# Nanobody replacements against a DUF413 protein

The target was a DUF413 domain-containing protein from Colwelliaceae, possibly a single domain of it.

Target sequence: MDTTIRIGSRMFLGDITFSHGISRSGYFNKRESLDLEMYGLTLEGLYSGVLSPTNEEEQLFVDQVMVDEPSNVYAVKLWKKYLEAIQKSKRRHGFMASESKSSAPAPALAEVEMDDF

Starting nanobody: QVQLVESGGGLVQAGGSLRLACIASGRTSSIHRTAWFRQAPGKEREFVAAIIGITGSIYYGESVKGRFTISRDNAKNTVYLQMNRLKPEDTAVYFCAAVFAQLGPLDEPSGYDFWGQGTQVTVSS

This is the structural model for those sequences.
Amino acid sequence: MDTTIRIGSRMFLGDITFSHGISRSGYFNKRESLDLEMYGLTLEGLYSGVLSPTNEEEQLFVDQVMVDEPSNVYAVKLWKKYLEAIQKSKRRHGFMASESKSSAPAPALAEVEMDDF
Amino acid sequence: QVQLVESGGGLVQAGGSLRLACIASGRTSSIHRTAWFRQAPGKEREFVAAIIGITGSIYYGESVKGRFTISRDNAKNTVYLQMNRLKPEDTAVYFCAAVFAQLGPLDEPSGYDFWGQGTQVTVSS
Repeated sequence: MDTTIRIGSRMFLGDITFSHGISRSGYFNKRESLDLEMYGLTLEGLYSGVLSPTNEEEQLFVDQVMVDEPSNVYAVKLWKKYLEAIQKSKRRHGFMASESKSSAPAPALAEVEMDDF
Repeated sequence: QVQLVESGGGLVQAGGSLRLACIASGRTSSIHRTAWFRQAPGKEREFVAAIIGITGSIYYGESVKGRFTISRDNAKNTVYLQMNRLKPEDTAVYFCAAVFAQLGPLDEPSGYDFWGQGTQVTVSS
């Protein structure tokens, strides 16, 4: 990401529902995953209100991230995609709750047996 | 458009525990951030804890870190504050607060648009 957004103090690991990390979640391409890992703590801090913006690009993020309209700012698009991915991931886990609590990360074949109920 | 109601306050001995609940009604699906604040007599409202709606990220005030735990039950539209190892200094009115789409400081009252009426917590020595 070509940006003035501050690099996070450590690698951003993403939501707990991403059991194999951001890059292996299936929601992000390689560039998006790297950008989230590098800048995601900063974006999270700005989004939560724990961090104040320190430059123009960070201010644009704060101004636009809560607006329910498309944004031309890459950091805003990236973070909104991340938020959507969390919601999709939580729906997927909730959809599978009837059986999958007993399984480790299993091959796709284990998921095919849901109609054994 | 959202109403917040706190419960669970009361009198407890030092070292004891209480669990507060903040029950939200109305337009609850759009809450960005829910927080607990407290206000002792003659003092400003102090940030206690917050939870972010979508991400579930949790933040604590320094004076309560390690003793209090915030949690959420989305099915009940309820945010909890588990308060352990209570001290007389924790005596205050505890307020639940929420905000929808406006970003403001997480740890200041100005960051929140909706407030409950508060519940009294009294910790006797």

The starting binder covered target Y47, S48, G49 and V50, with M66 and L83 among the flanking contacts. Numbering runs sequentially along each chain, without an antibody scheme. All structures and binding effects here were computed, not measured. Each mutant was built on the best design so far, the incumbent, and compared with it.

## Y59K and G104D

Binder Y59, in CDR2, hydrogen-bonded to target S48 and lay against S48 and V50. Binder G104, in CDR3, grazed target G49. The predicted binding outlook was strongly negative. No reliable pose emerged; losing the ring or introducing charges may have been responsible.

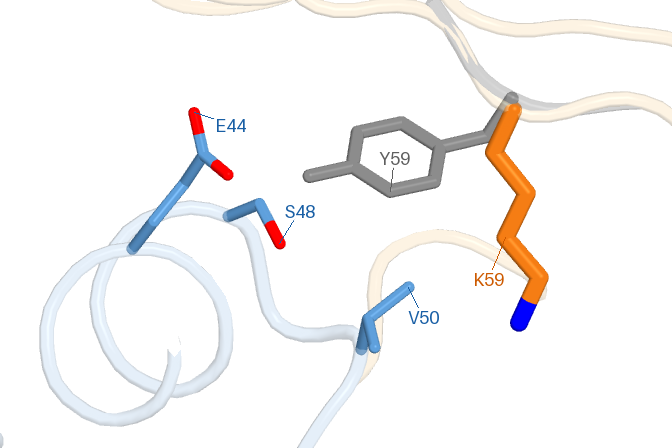
Y59K overlaid on the incumbent's pose near target E44, S48 and V50, with the old side chain gray, the new orange and target residues blue. In every panel, a dashed line is a polar contact in that particular model; the text counts only contacts that most of the models share.

## I54K and L106Y

Binder I54 (CDR2) touched target L83 and Q87, and its backbone hydrogen-bonded to K90. Binder L106 (CDR3) rested on target S48 and G49, sharing a backbone hydrogen bond with G49. The model indicated severely impaired binding. It could not place the mutant with confidence. Lysine might have repelled target K90, or tyrosine crowded G49.

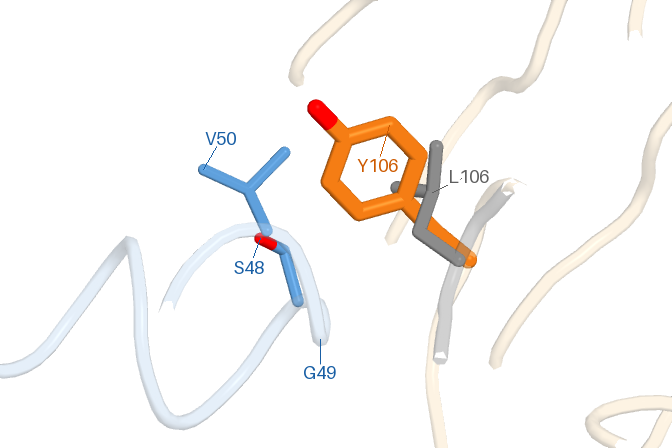
L106Y overlaid on the incumbent's pose beside target S48, G49 and V50.

## Y59K and L103I

Binder Y59 held target S48 and V50, while L103 in CDR3 met the hydrophobic target patch of Y47, V62 and M66. Expected binding was far weaker than the incumbent's. The pose was again uncertain, casting suspicion on the recurring Y59K.

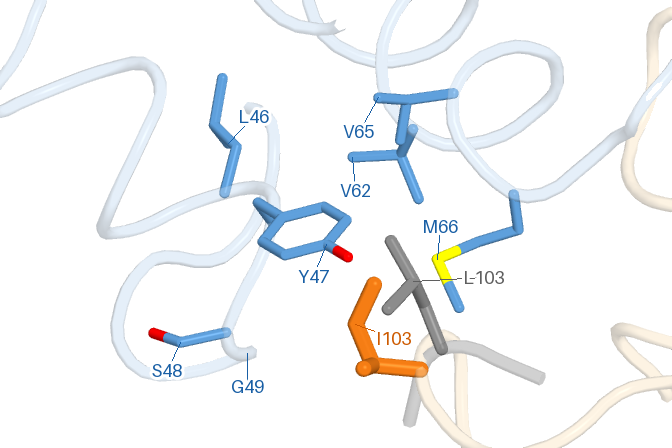
L103I with target Y47, V62, V65 and M66.

## S57G and A101E

Binder S57 (CDR2) hydrogen-bonded to target E44, and A101 (CDR3) touched target M66. Predicted affinity decreased sharply, and no dependable complex was found. Glycine lacks serine's hydroxyl, and glutamate is a poor partner for methionine, so either could have contributed.

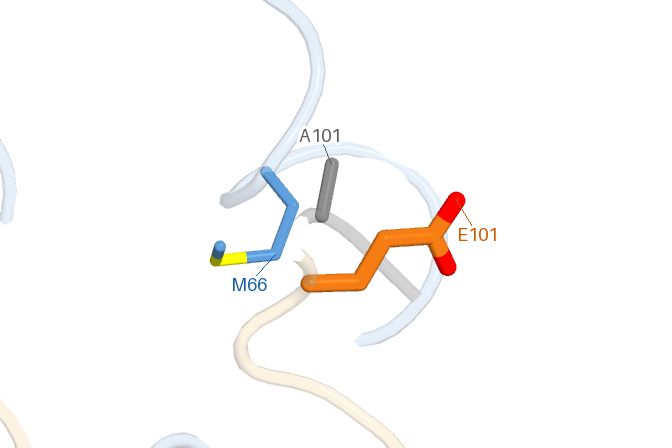
A101E overlaid on the incumbent's pose next to target M66.

## L106I and G111S

Binder L106 lay against target S48 and G49, while G111, also in CDR3, had no lasting contact. Under these replacements, computed affinity went up, and the mutant became the incumbent.

In a shifted pose, I106 kept the backbone bond to target G49 and touched V50 instead of S48. S111 made no stable contact. Isoleucine may have suited the nonpolar valine, although an indirect effect of S111 could not be excluded.

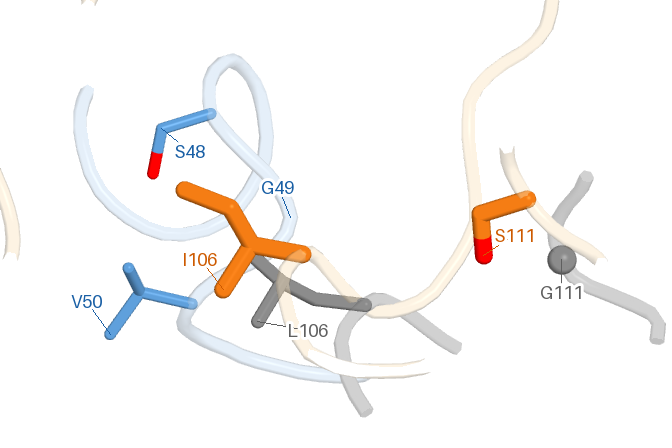
L106I and G111S with target S48, G49 and V50.

## H32F and G104S

Binder H32, in CDR1, hydrogen-bonded to the backbone of target Y47 and nestled against Y47 and M66. Binder G104 brushed target G49. Our calculations indicated that the pair disfavored complex formation.

F32 kept the nonpolar contacts but lost the hydrogen bond, a plausible cost of a ring without nitrogen. S104 only skimmed target S48 and G49. As the pose moved, binder I52 lost target Y47 and binder A101 lost target M66.

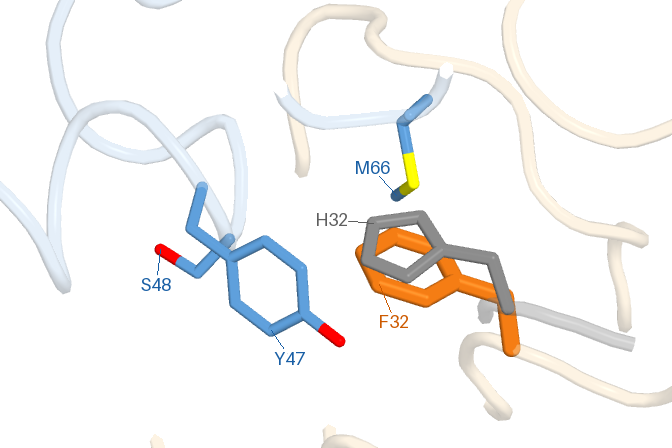
H32F beside target Y47, S48 and M66.

## P105Y and I106T

Binder P105, in CDR3, grazed target G49, while I106 held G49 and V50. The modelled binding outlook was very poor, with no trustworthy pose. Removing proline may have loosened the loop, and threonine offered target V50 less nonpolar surface.

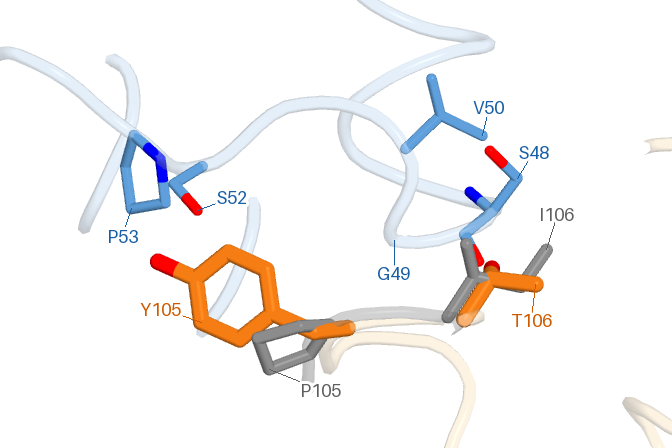
P105Y and I106T overlaid on the incumbent's pose near target G49, V50 and S52.

## G56I and P105M

Binder G56 (CDR2) and P105 made only glancing contact with target E99 and G49, respectively. Model output pointed to greatly impaired binding, and the placement was unresolved. Such faint contacts did not explain the result, though replacing glycine or proline can reshape a loop.

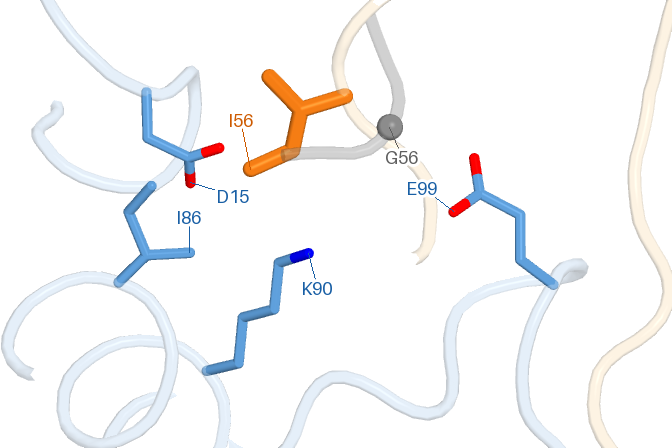
G56I overlaid on the incumbent's pose near target D15, I86, K90 and E99.

## H32K and I54L

Binder H32 engaged target Y47 and M66, and I54 now touched only target L83. We expected much weaker binding than the incumbent's.

The pose shifted. L54 reached target L83 and Q87, with a backbone bond to K90. However, K32 kept only target M66, which binder A101 lost. As with H32F, the bond to the target Y47 backbone disappeared, suggesting that histidine's polar ring mattered.

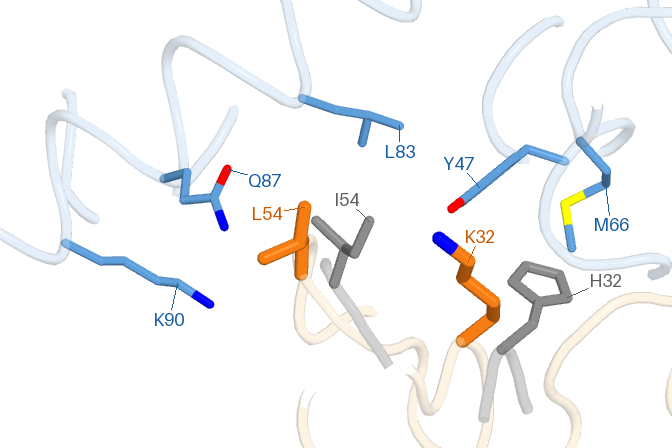
I54L and H32K with target Y47, M66, L83, Q87 and K90.

## I52L and G104L

Binder I52, in CDR2, sat against target Y47 and S48, and G104 skimmed target G49. Computed affinity fell far below the incumbent's. The pose moved, but both leucines kept their predecessors' partners, so the contacts left the drop unexplained.

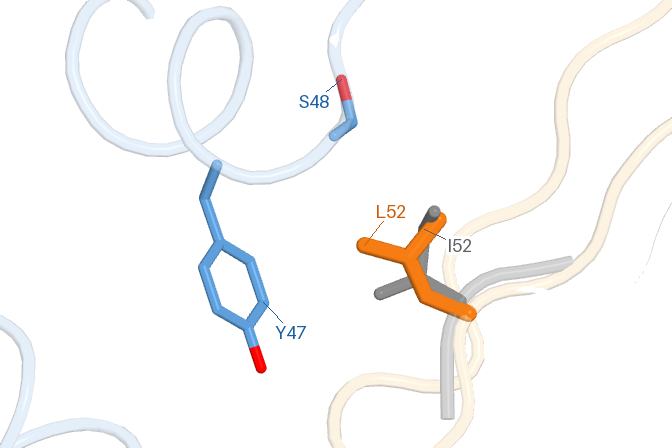
I52L near target Y47 and S48, with the old binder overlaid on the new pose.

## P105L and I106Q

Binder P105 brushed target G49, and I106 lay along G49 and V50. Under this pair, predicted affinity went down steeply, and no credible pose remained. Like threonine, glutamine may have been too polar beside target V50, but both were tested alongside loss of the proline.

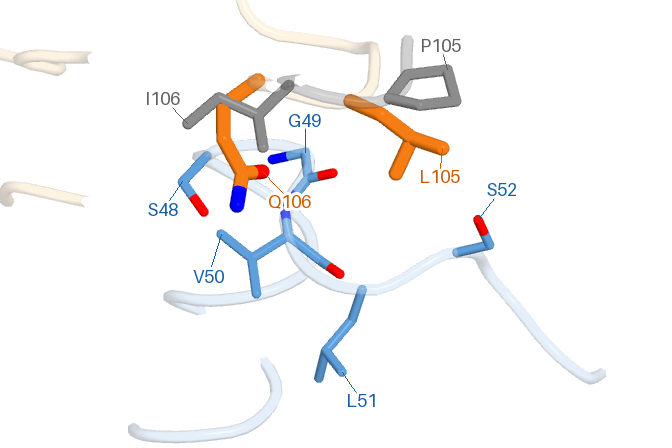
I106Q and P105L overlaid on the incumbent's pose along target S48 to S52.

## L103K and I106L

Binder L103 covered target Y47, V62, V65 and M66, while I106 held target G49 and V50. The calculations were roughly neutral toward complex formation, so the incumbent stayed.

K103 had no persistent contact, whereas L106 kept isoleucine's partners and backbone bond. In the altered pose, binder T55 reached target I86, and binder Q102 touched target G49 and hydrogen-bonded to the target L46 backbone. These gains may have offset the lost patch.

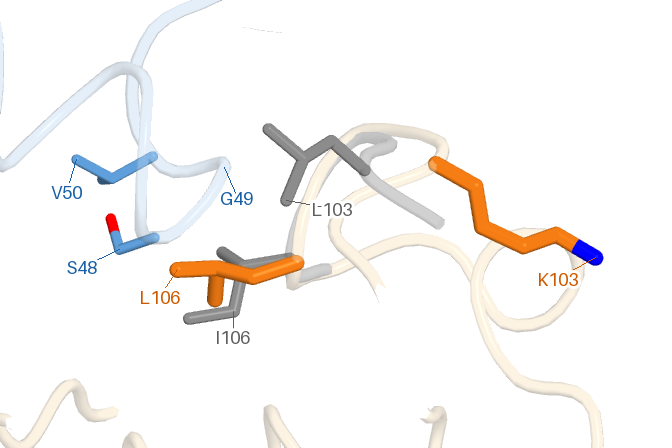
I106L and L103K near target S48, G49 and V50, with the old binder overlaid on the new pose.

## L103I and P105Q

Binder L103 occupied the hydrophobic patch around target V62, and P105 grazed target G49. The predicted binding outlook was positive, and both replacements were carried forward.

The pose shifted, with I103 retaining target Y47, V62 and M66 but not V65, and binder A101 leaving target M66. Q105 hydrogen-bonded to target S52, which proline's side chain could not do. That bond may have helped, though neither replacement was tested alone. Proline was evidently dispensable here, and L103I tolerable.

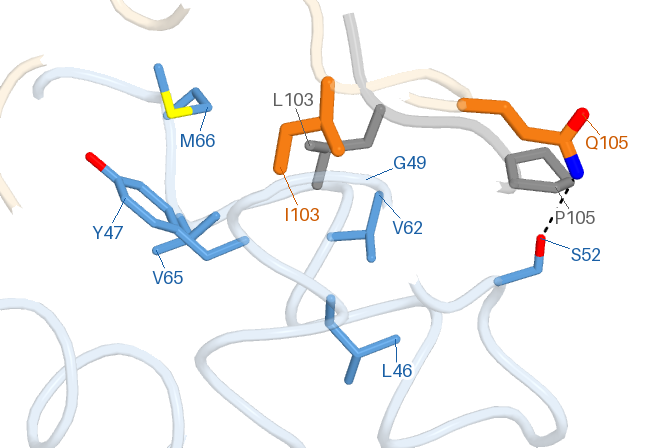
L103I and P105Q with target Y47, G49, S52, V62 and M66.

## T55M and I58R

In CDR2, binder T55 leaned on target Y47, and I58 lightly touched target S102. The model reported heavily impaired binding and settled on no convincing pose. The longer side chains might have crowded the loop, but their effects could not be separated.

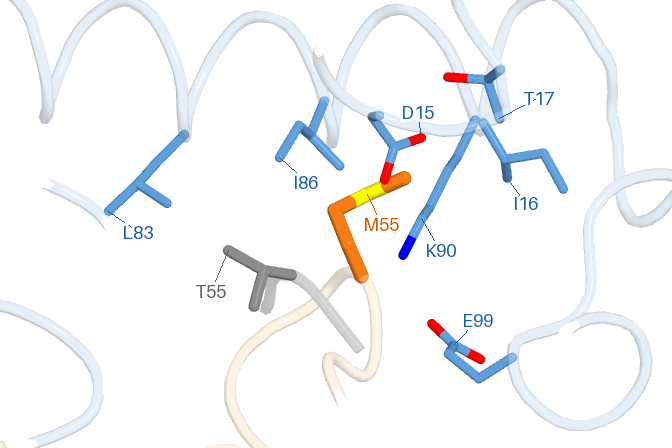
T55M overlaid on the incumbent's pose near target L83, I86 and K90.

## S57P and Y59K

Binder S57 hydrogen-bonded to target E44, and Y59 both bonded to target S48 and covered V50. Expected binding was far weaker than the incumbent's, with the pose in doubt. Both hydroxyls were gone, and proline may also have strained CDR2.

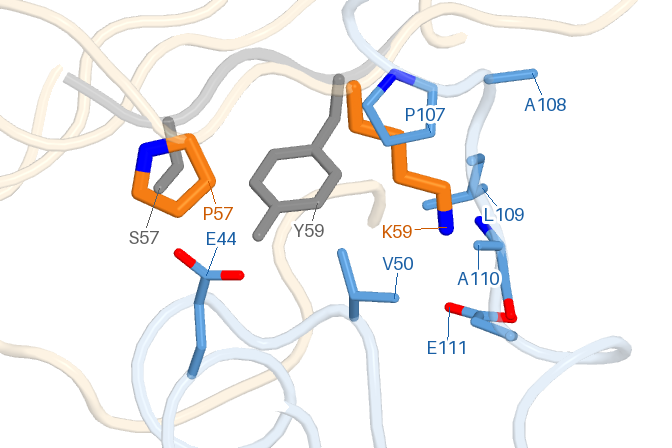
Y59K and S57P overlaid on the incumbent's pose near target E44, V50 and L109.

## G53S and I58L

In CDR2, binder G53 had no regular target contact, and I58 brushed target S102. Predicted affinity increased, making this mutant the incumbent. The pose shifted, yet neither new residue held a stable contact. The gain may have been indirect, through loop shape.

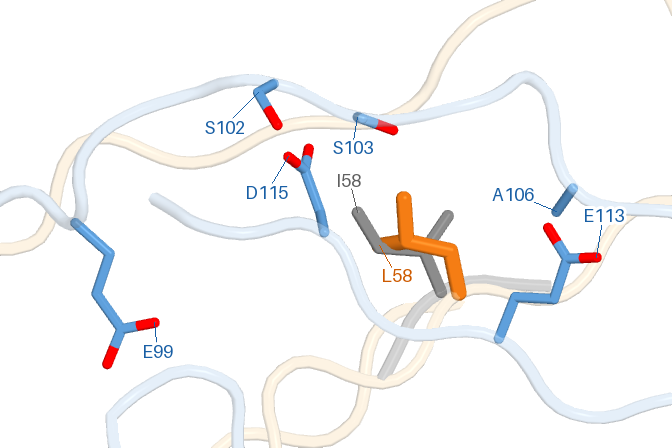
I58L with target E99, S102, S103 and A106.

## The final design

The best design carried G53S, I58L, L103I, P105Q, L106I and G111S. Its predicted binding was far better than the start's, and its modelled interface was confident.

Final sequence: QVQLVESGGGLVQAGGSLRLACIASGRTSSIHRTAWFRQAPGKEREFVAAIISITGSLYYGESVKGRFTISRDNAKNTVYLQMNRLKPEDTAVYFCAAVFAQIGQIDEPSSYDFWGQGTQVTVSS

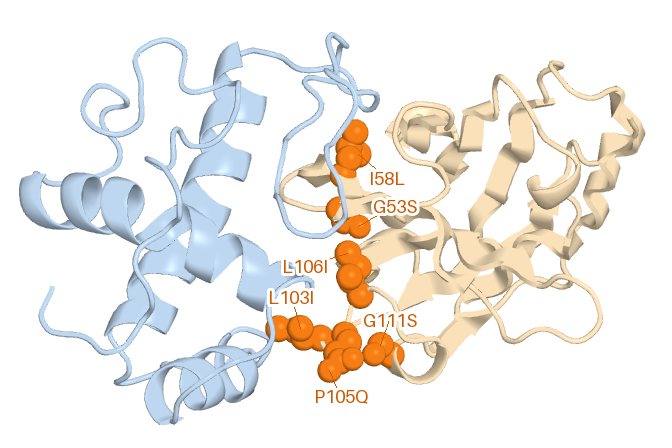
The final complex, with the target pale blue, the binder pale orange and side chains changed from the start as orange spheres.

## What the target wants

The predictions favored a binder gripping target Y47 to V50 through hydrogen bonds and nonpolar contacts. Binder H32 and R33 bonded to the backbones of target Y47 and S48, while the hydroxyls of binder S57 and Y59 served target E44 and S48. The Y59 ring also met target V50 and V112.

Branched aliphatic residues suited the remaining contacts: binder I52 at target Y47 and S48, I54 at L83, I103 at Y47, V62 and M66, and I106 at G49 and V50. Position 103 was negotiable when other contacts appeared. Glutamine suited binder position 105, although its bond to target S52 was not among the final contacts.

The predictions argued against replacing binder H32, S57 or Y59, and against polar or aromatic residues at 106, though all this evidence came from paired replacements. Extra positive charge near target K90 also looked risky, since binder framework residue R72 already sat close to it.